The target, a bacterial enamine/imine deaminase, has this sequence: MTSNEPPFNWGVPWEDAYGFDQAQQVGDTVYISGQLPHDDKGLVGEGDLGKQLESTFEHLDGVLEHFGATRRQVVQTTVILVDLRENFDAAAAAHRAYFAGRRPTSTTFGVVDLAIPGQLVEISAVVRLDLPR

The starting design, an 83-residue minibinder, has this one: GEVPEYTVNAKGEVTAEVDSLEEALEVLRHAINQLTLKQKLKAIKVLRLMRRAIAEGLPLDSPAVPGLHVDGNRATFRMSDVD

Backbone model:
């Protein structure tokens, strides 16, 4: 019998509007949707990539904590940036610091817009729970 | 493992009969999708603190976990008690 683990959701309106979950565990693998720099009032850190990166990684940490996972168990990230040329170095530095304990695979690319007006970054991840914590 | 039966009331308080912090943790994890966003953020902090307490071998009725209230085997999570 496969795992009975329920999906994880933040409870934001776009989950129902677009028909997705924030994270799903399938066997030993947790698939994590792109995390956003938001709180209960909307976008965090408008005009400030550093604050947006901090908020985005805090949401990733919350999802990891829910599943009892650590950063060292993340095997893949996708980093999506507005204004890639301007924002790449800051995003790369934050990603490097966050994953200093074990490096995941990663793809980074630029887009013209993300879902929330003023949003500059979004990060998705894949987790393997069978890796050492 | 099997998750103990639990209830979630209109205020988002989670109650279950549990024998350990490990069981209480699983209850909160499974109930979390019934909580509001603000309550979920607090619940994540509680999960972190509970994992720390479990790693230290603390008992179910330990005062180390804010928001967790224990009366015998009955555990109640009140996110309003979490900063």
């Amino acid at each position: 019998m496969t795992s009975n683990e329920p999906p994880f959701n933040w409870g934001v309106p776009w989950e129902d509007a677009y028909g997705f979950d924030q994270a799903q565990q399938v066997g030993d693998t947790v698939y994590i949707s792109g995390q956003l720099p938001h709180d209960d009032k909307g976008l965090v850190g408008e005009g400030d990539l550093g604050k947006q990166l901090e908020s985005t990684f805090e949401h990733l940490d919350g999802v990891l904590e829910h599943f009892g996972a650590t950063r060292r168990q993340v095997v893949q990230t996708t980093v999506i940036l507005v204004d890639l040329r301007e924002n790449f170095d800051a995003a790369a530095a934050a990603h490097r610091a966050y994953f200093a304990g074990r490096r995941p695979t990663s793809t980074t690319f630029g887009v013209v817009d993300l879902a929330i007006p003023g949003q500059l970054v979004e990060i998705s991840a894949v987790v393997r729970l069978d890796l050492p914590r | 493992g099997e998750v103990p039966e639990y209830t979630v009331n209109a205020k988002g308080e989670v109650t279950a009969e549990v024998d350990s912090l490990e069981e209480a943790l699983e209850v909160l994890r499974h109930a979390i999708n019934q909580l509001t966003l603000k309550q979920k953020l607090k619940a994540i902090k509680v999960l972190r603190l509970m994992r720390r307490a479990i790693a230290e071998g603390l008992p179910l009725d330990s005062p180390a976990v804010p928001g967790l209230h224990v009366d015998g085997n009955r555990a109640t999570f009140r996110m309003s008690d979490v900063d």

The site combines a target loop running from Asn4 to Val12, another from His38 to Asp40, and a helix that presents Glu58, His59, Gly62, Glu65, His66 and Phe67, with Gly68 just beyond it. The binder meets this surface with its first and second helices. None of these binders has been made or assayed, so every structure and outcome is computed. Each candidate makes one substitution in the baseline, the best design so far, which at first is the starting design.

Lys40, in the binder's second helix, lies against target Asn9 and Trp10 and hydrogen-bonds to their backbone. What does K40R do?

Prediction: Computed binding goes up, and K40R enters the baseline. Arginine still rests on both residues, with a backbone bond to Asn9 only. Binder Leu37 gains contact with target His38, while binder Ile32 leaves target His66. These shifts do not clearly explain the gain.

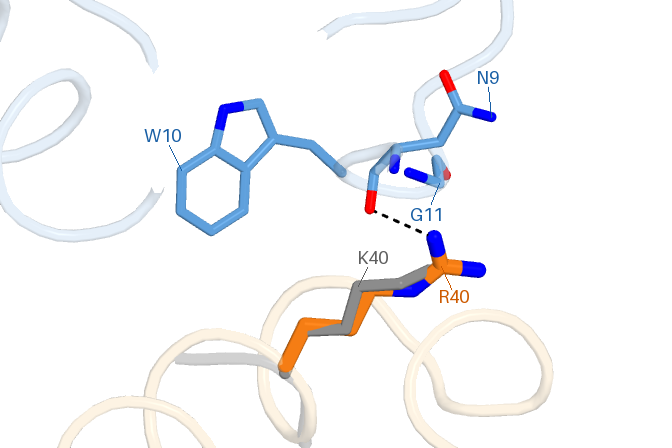
K40R beside target Asn9, Trp10 and Gly11, with the old side chain gray, the new one orange and target residues blue. Only one of the repeated predictions is pictured each time, with dashes for its possible hydrogen bonds; the text goes by what most predictions agree on, which may be fewer bonds.

The neighboring binder residue, Leu41, sits against target Trp10. How does the candidate with L41K fare?

Prediction: It is a better predicted binder, and the substitution is carried forward. Lysine keeps the Trp10 contact and hydrogen-bonds to target His59 and the backbone of target His38, although binder Leu37 loses touch with His38. Its long carbon chain probably stands in for leucine, while its amine reaches polar groups that leucine cannot use.

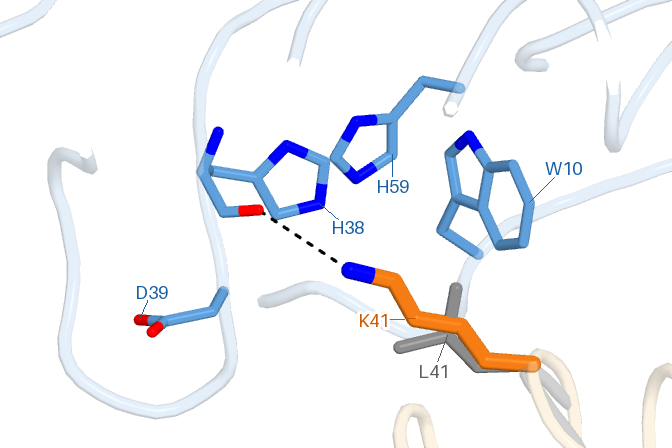
L41K with target Trp10, His38, Asp39 and His59.

In this baseline, binder Arg40 contacts target Asn9 and Trp10 and bonds to the backbone of both. What happens when R40K restores lysine?

Prediction: The candidate is less likely to bind, by the model, so Arg40 stays. Lysine lacks the Asn9 backbone bond, and binder Lys41 comes away from target Trp10. Arginine is preferred in both comparisons, perhaps because its broad, flat guanidinium group fits this loop better than a compact amine.

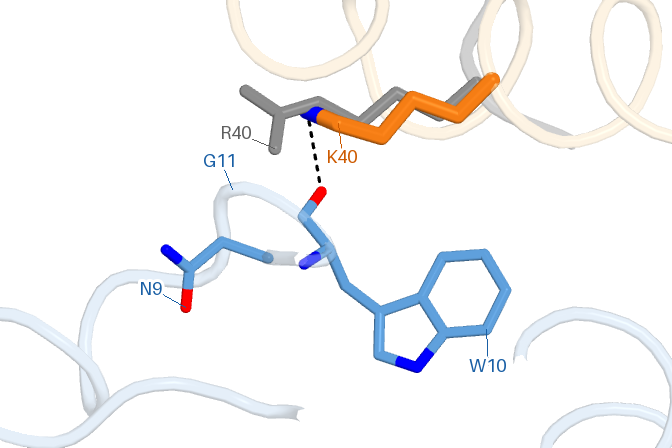
R40K next to target Asn9, Trp10 and Gly11.

Farther along the second helix, binder Arg48 leans on target Glu65. What follows from R48Q?

Prediction: Computed binding is about the same, and the baseline is unchanged. Glutamine also lies against Glu65, while binder Ile44 loses a contact with target Trp10. A positive charge seems dispensable at position 48.

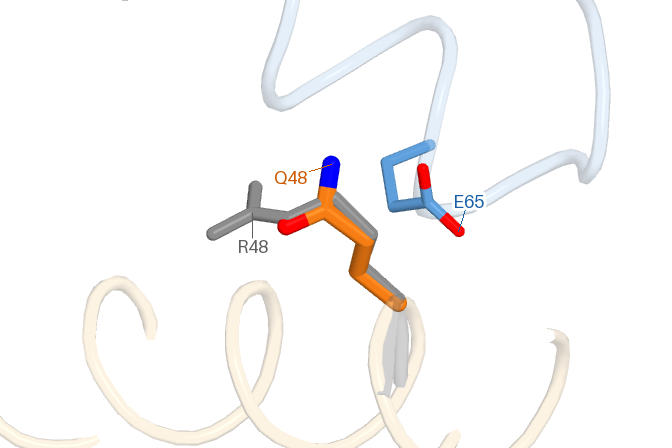
R48Q alongside target Glu65.

Glu26, in the binder's first helix, has no lasting contact with the target. What is the effect of reversing its charge with E26K?

Prediction: This is a poorer predicted binder, and Glu26 is retained. Lysine finds no steady partner either, though binder Arg29 gains a hydrogen bond to target Gln25 and contact with target Phe67. The contacts leave the decline unexplained.

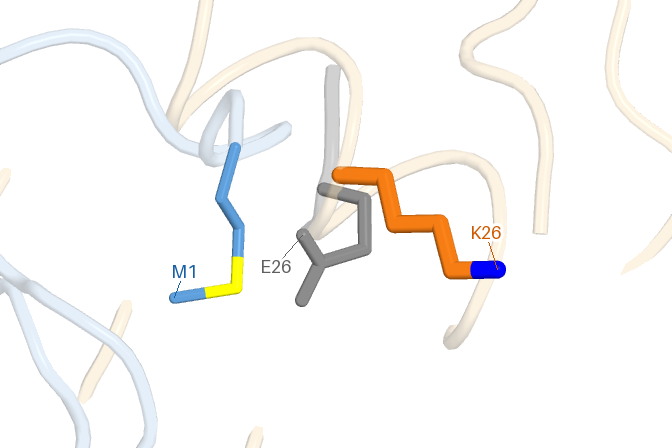
E26K shown with target Met1.

Binder Asn33, also in the first helix, hydrogen-bonds to the backbone of target Pro7 and Asn9. How does N33I compare?

Prediction: Computed binding goes down sharply, and the substitution is dropped. Isoleucine only grazes Pro7. An asparagine amide can both donate and accept hydrogen bonds, whereas a hydrocarbon side chain does neither, so the likely cost is leaving this stretch of target backbone without its partner.

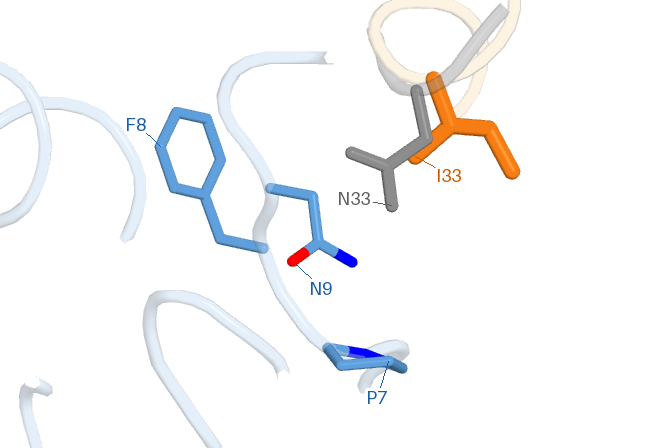
N33I facing target Pro7, Phe8 and Asn9.

Next to it, binder Ile32 rests against the ring of target Phe8. What does I32K bring?

Prediction: By the model, this candidate is less likely to bind, and Ile32 stays. Lysine still touches Phe8 and adds a hydrogen bond to target His66. However, binder Asn33 loses its bonds to the target backbone, and binder Arg40 no longer packs against target Asn9. The new bond apparently fails to repay the disturbance around it.

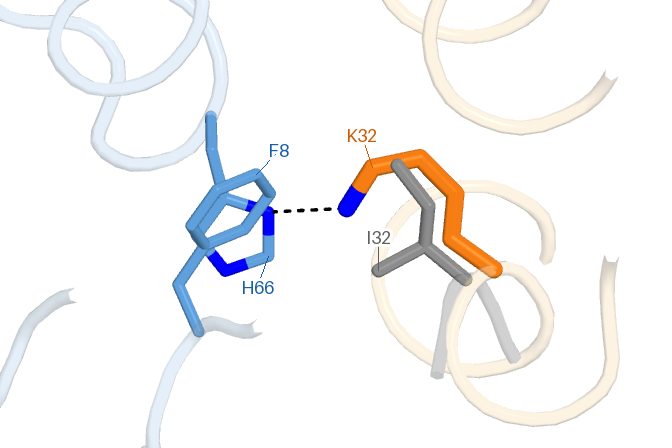
I32K with target Phe8 and His66.

Arg51, in the binder's second helix, forms a salt bridge with target Glu65, bonds to that residue's backbone and lies against target Gly68. What comes of R51H?

Prediction: The result is a far poorer predicted binder, and it is set aside. The model cannot place it on the target with confidence, so no new contacts can be described. Histidine is shorter and mostly neutral, and probably cannot reproduce arginine's hold on the end of the target helix.

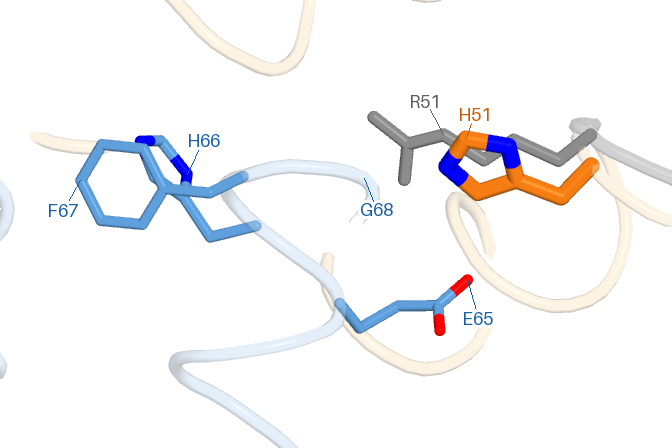
R51H near target Glu65, His66, Phe67 and Gly68.

R51K puts a different positive side chain where binder Arg51 meets target Glu65 and Gly68. How does it do?

Prediction: Computed binding drops steeply, and Arg51 remains. Again the binder's placement is uncertain. Charge alone appears insufficient, possibly because lysine lacks the reach and hydrogen-bonding geometry to engage the side chain and backbone of Glu65 together.

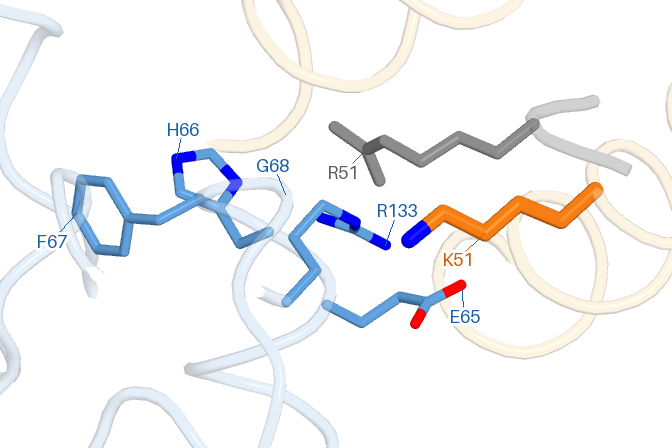
R51K with target residues Glu65 through Gly68 and Arg133.

Leu37, in the binder's second helix, touches target Trp10 and Asp40. What does the model make of L37Y?

Prediction: It rates the candidate more likely to bind, and L37Y joins the baseline. Tyrosine keeps those contacts, extends to target Val12, His38 and Asp39, and hydrogen-bonds to the His38 backbone and target His59. Binder Lys41 gives up His59 for a salt bridge with target Glu58. The larger ring plausibly fills the space between the target loops, with its hydroxyl adding polar anchoring.

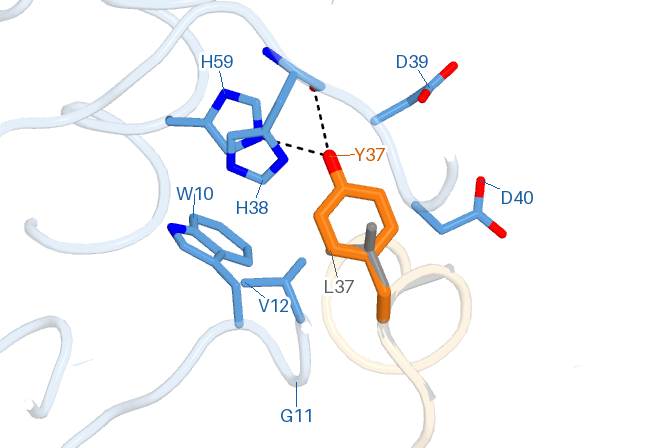
L37Y among target Trp10, Val12, His38, Asp39, Asp40 and His59.

With Tyr37 in place, binder Arg48 both touches target Glu65 and forms a salt bridge with it. What does R48Q do in this setting?

Prediction: The candidate is about as likely to bind as the baseline, by the model, and is not adopted. Glutamine keeps the contact without the salt bridge, and binder Ile44 picks up target Phe8. That bridge may add little because binder Arg51 already pairs with the same glutamate.

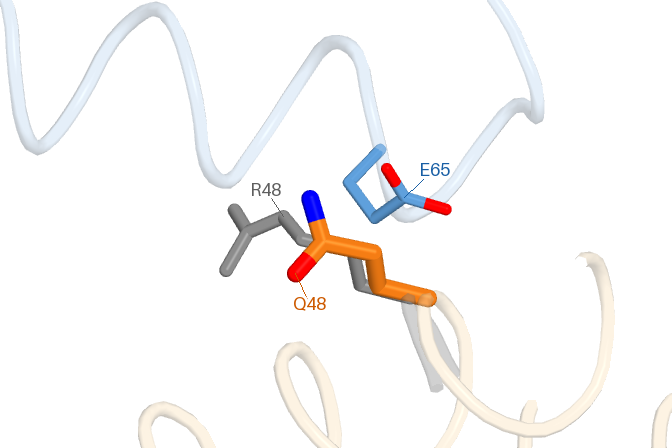
R48Q and target Glu65.

His30, in the binder's first helix, lies against target Pro6. Where does H30R leave the design?

Prediction: Computed binding hardly moves, and His30 is kept. Arginine preserves the Pro6 contact and forms a salt bridge with target Glu5, while binder Arg29 gains a hydrogen bond to target His66. Meanwhile binder Glu26 sits near the like-charged Glu5, and binder Arg51 loses contact with target Gly68. The gains and losses may cancel.

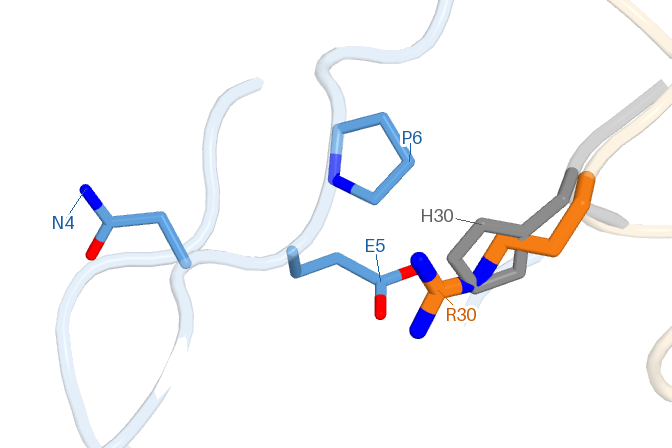
H30R beside target Asn4, Glu5 and Pro6.

Binder Arg51 now bonds to the backbone of target Glu65 and His66, besides its Glu65 salt bridge and Gly68 contact. How does R51Q turn out?

Prediction: By the model, it is much less likely to bind, so the baseline stands. Glutamine merely brushes Gly68. Binder Tyr37 also loses target Val12, and binder Ile44 trades target His66 for Phe8. Although glutamine can form hydrogen bonds, it seems too short to make them here, and it has no charge to offer.

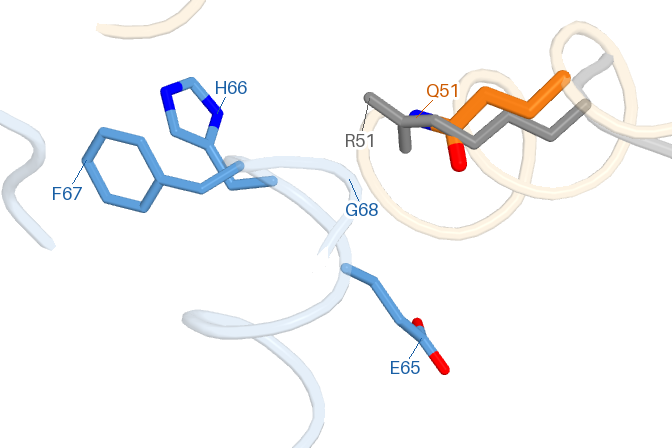
R51Q by target Glu65, His66, Phe67 and Gly68.

Binder Ile44, in the second helix, nestles among target Trp10, Gly62, Glu65 and His66. What is the outcome of I44E?

Prediction: It makes a much poorer predicted binder, and Ile44 is retained. Glutamate touches Gly62 and Glu65 but loses Trp10 and His66, though binder Ile32 now reaches His66. The probable penalty comes from placing a carboxylate in a sheltered, partly nonpolar spot beside the negative Glu65.

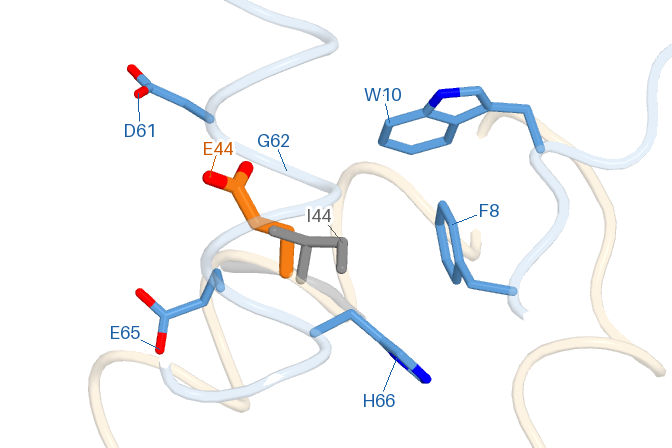
I44E amid target Phe8, Trp10, Asp61, Gly62, Glu65 and His66.

One helical turn along, binder Leu47 makes only glancing contact with target Glu65 and His66. What does L47I do?

Prediction: Computed binding stays roughly level, and the baseline keeps leucine. Isoleucine settles against Glu65, but moving a branch on a side chain at the fringe of the interface appears to matter little.

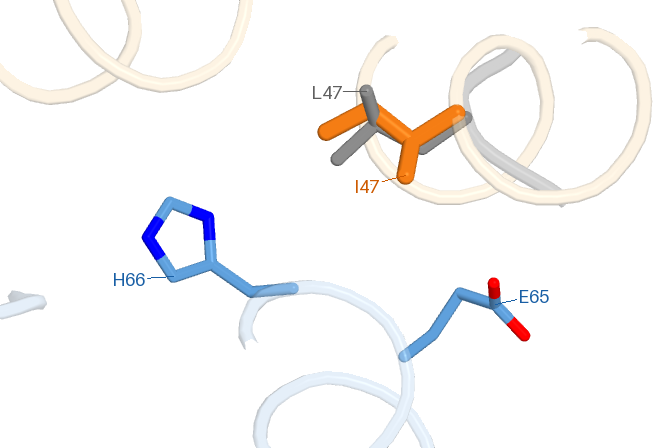
L47I with target Glu65 and His66.

Binder Tyr37 spans target Trp10, Val12 and His38 through Asp40, bonding to target His59 and the His38 backbone. How does Y37R fare?

Prediction: Computed binding goes down, and Tyr37 stays. Arginine touches Val12 and hydrogen-bonds to His38 and the backbone of target Asp39, but the remaining packing and the His59 bond disappear. So does the salt bridge from binder Lys41 to target Glu58. New polar bonds seem an inadequate replacement for the ring's broad fit.

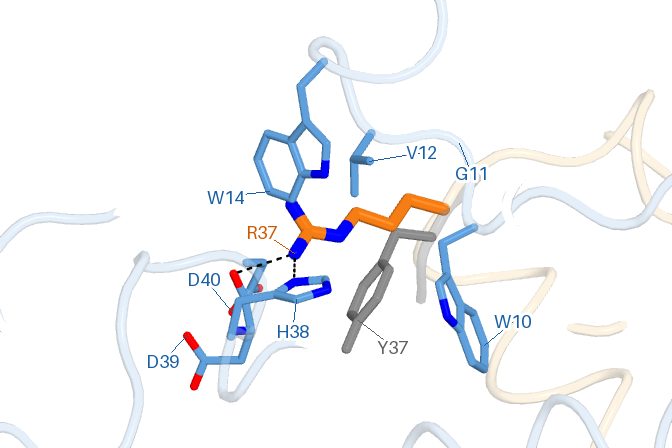
Y37R among target Trp10, Val12, Trp14, His38, Asp39 and Asp40.

Binder Arg51 engages target Glu65, His66 and Gly68 at the end of the target helix. What happens with R51W?

Prediction: The candidate is a poorer predicted binder and is not kept, though the loss is milder than with histidine, lysine or glutamine. Tryptophan retains the Glu65 backbone bond and lies against target Phe67 and Gly68, without the salt bridge or the His66 backbone bond. Its large ring, which carries a hydrogen-bond donor, probably does part of arginine's job.

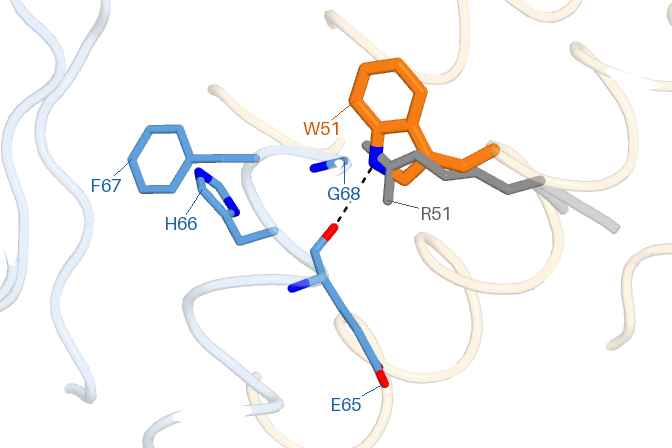
R51W next to target Glu65, His66, Phe67 and Gly68.

Asp19 sits in a binder loop and has no consistent target partner. What is the effect of D19L?

Prediction: The model finds it about equally likely to bind, and Asp19 remains. Leucine likewise makes no lasting contact, and an added hydrogen bond from binder Arg29 to target His66 brings no evident benefit. The position is presumably too remote to count for much.

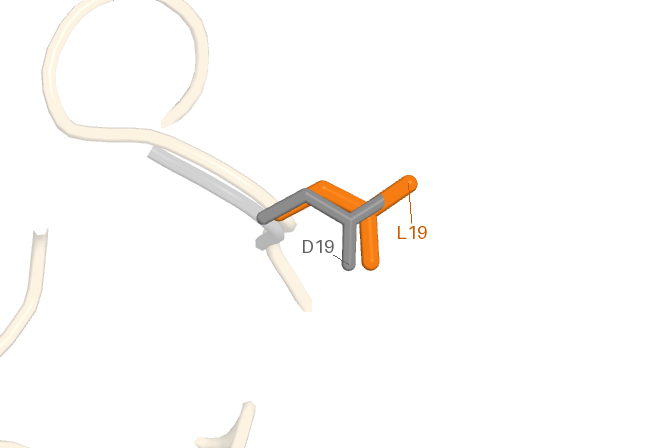
D19L, with no target residue near enough to be drawn.

Binder Leu47 skims target Glu65 and His66. How does the longer, unbranched side chain of L47M compare?

Prediction: Computed binding is essentially unchanged, and so is the baseline. Methionine rests against His66. As with isoleucine, a little more contact at this edge seems to earn nothing appreciable.

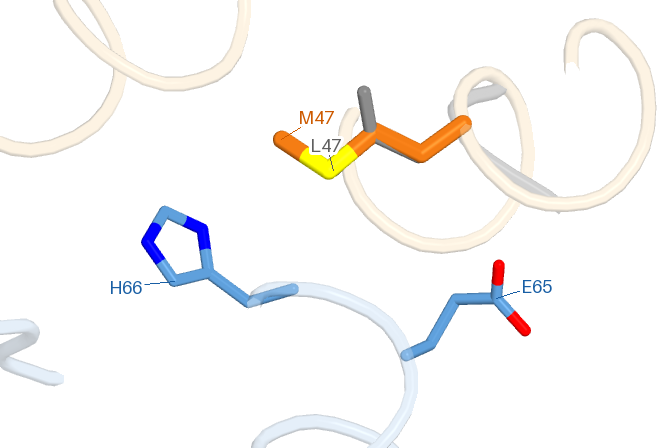
L47M beside target Glu65 and His66.

The best design in the series carries K40R, L41K and L37Y, and is a far better predicted binder than the start, with a confidently modelled interface. Its sequence is: GEVPEYTVNAKGEVTAEVDSLEEALEVLRHAINQLTYKQRKKAIKVLRLMRRAIAEGLPLDSPAVPGLHVDGNRATFRMSDVD

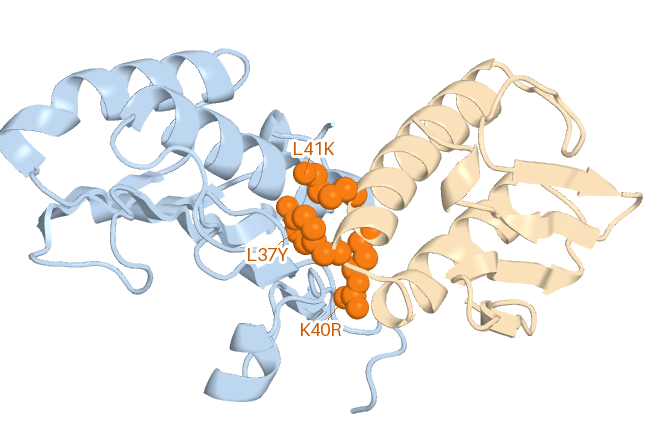
The whole final complex, with the target pale blue, the binder pale orange and the side chains that differ from the start as orange spheres.

For this target, the predictions favor a binder that pairs hydrogen bonds to exposed backbone with close packing around target Trp10. Binder positions 33, 44 and 51 show the largest losses on substitution. Position 33 favors asparagine, whose amide meets the backbone of target Pro7 and Asn9. Position 44 favors nonpolar isoleucine between Trp10 and the target helix. Position 51 favors arginine, which engages both the charge of target Glu65 and the backbone nearby.

The computed gains come from tyrosine at binder position 37, bridging the target loops, arginine at 40, lying along target Asn9 and Trp10, and lysine at 41, touching Trp10 while reaching a polar partner. Binder position 32 does better with isoleucine than lysine against target Phe8, and position 26 prefers glutamate to lysine for no visible reason. Binder positions 19, 30, 47 and 48 tolerate the substitutions tried.

The predictions argue against a negative charge at binder position 44, a side chain unable to hydrogen-bond at 33, and trading the ring at 37 for arginine. They also caution against treating lysine as equivalent to arginine at 40 or 51, and against adding a polar contact at the expense of existing bonds to the target backbone.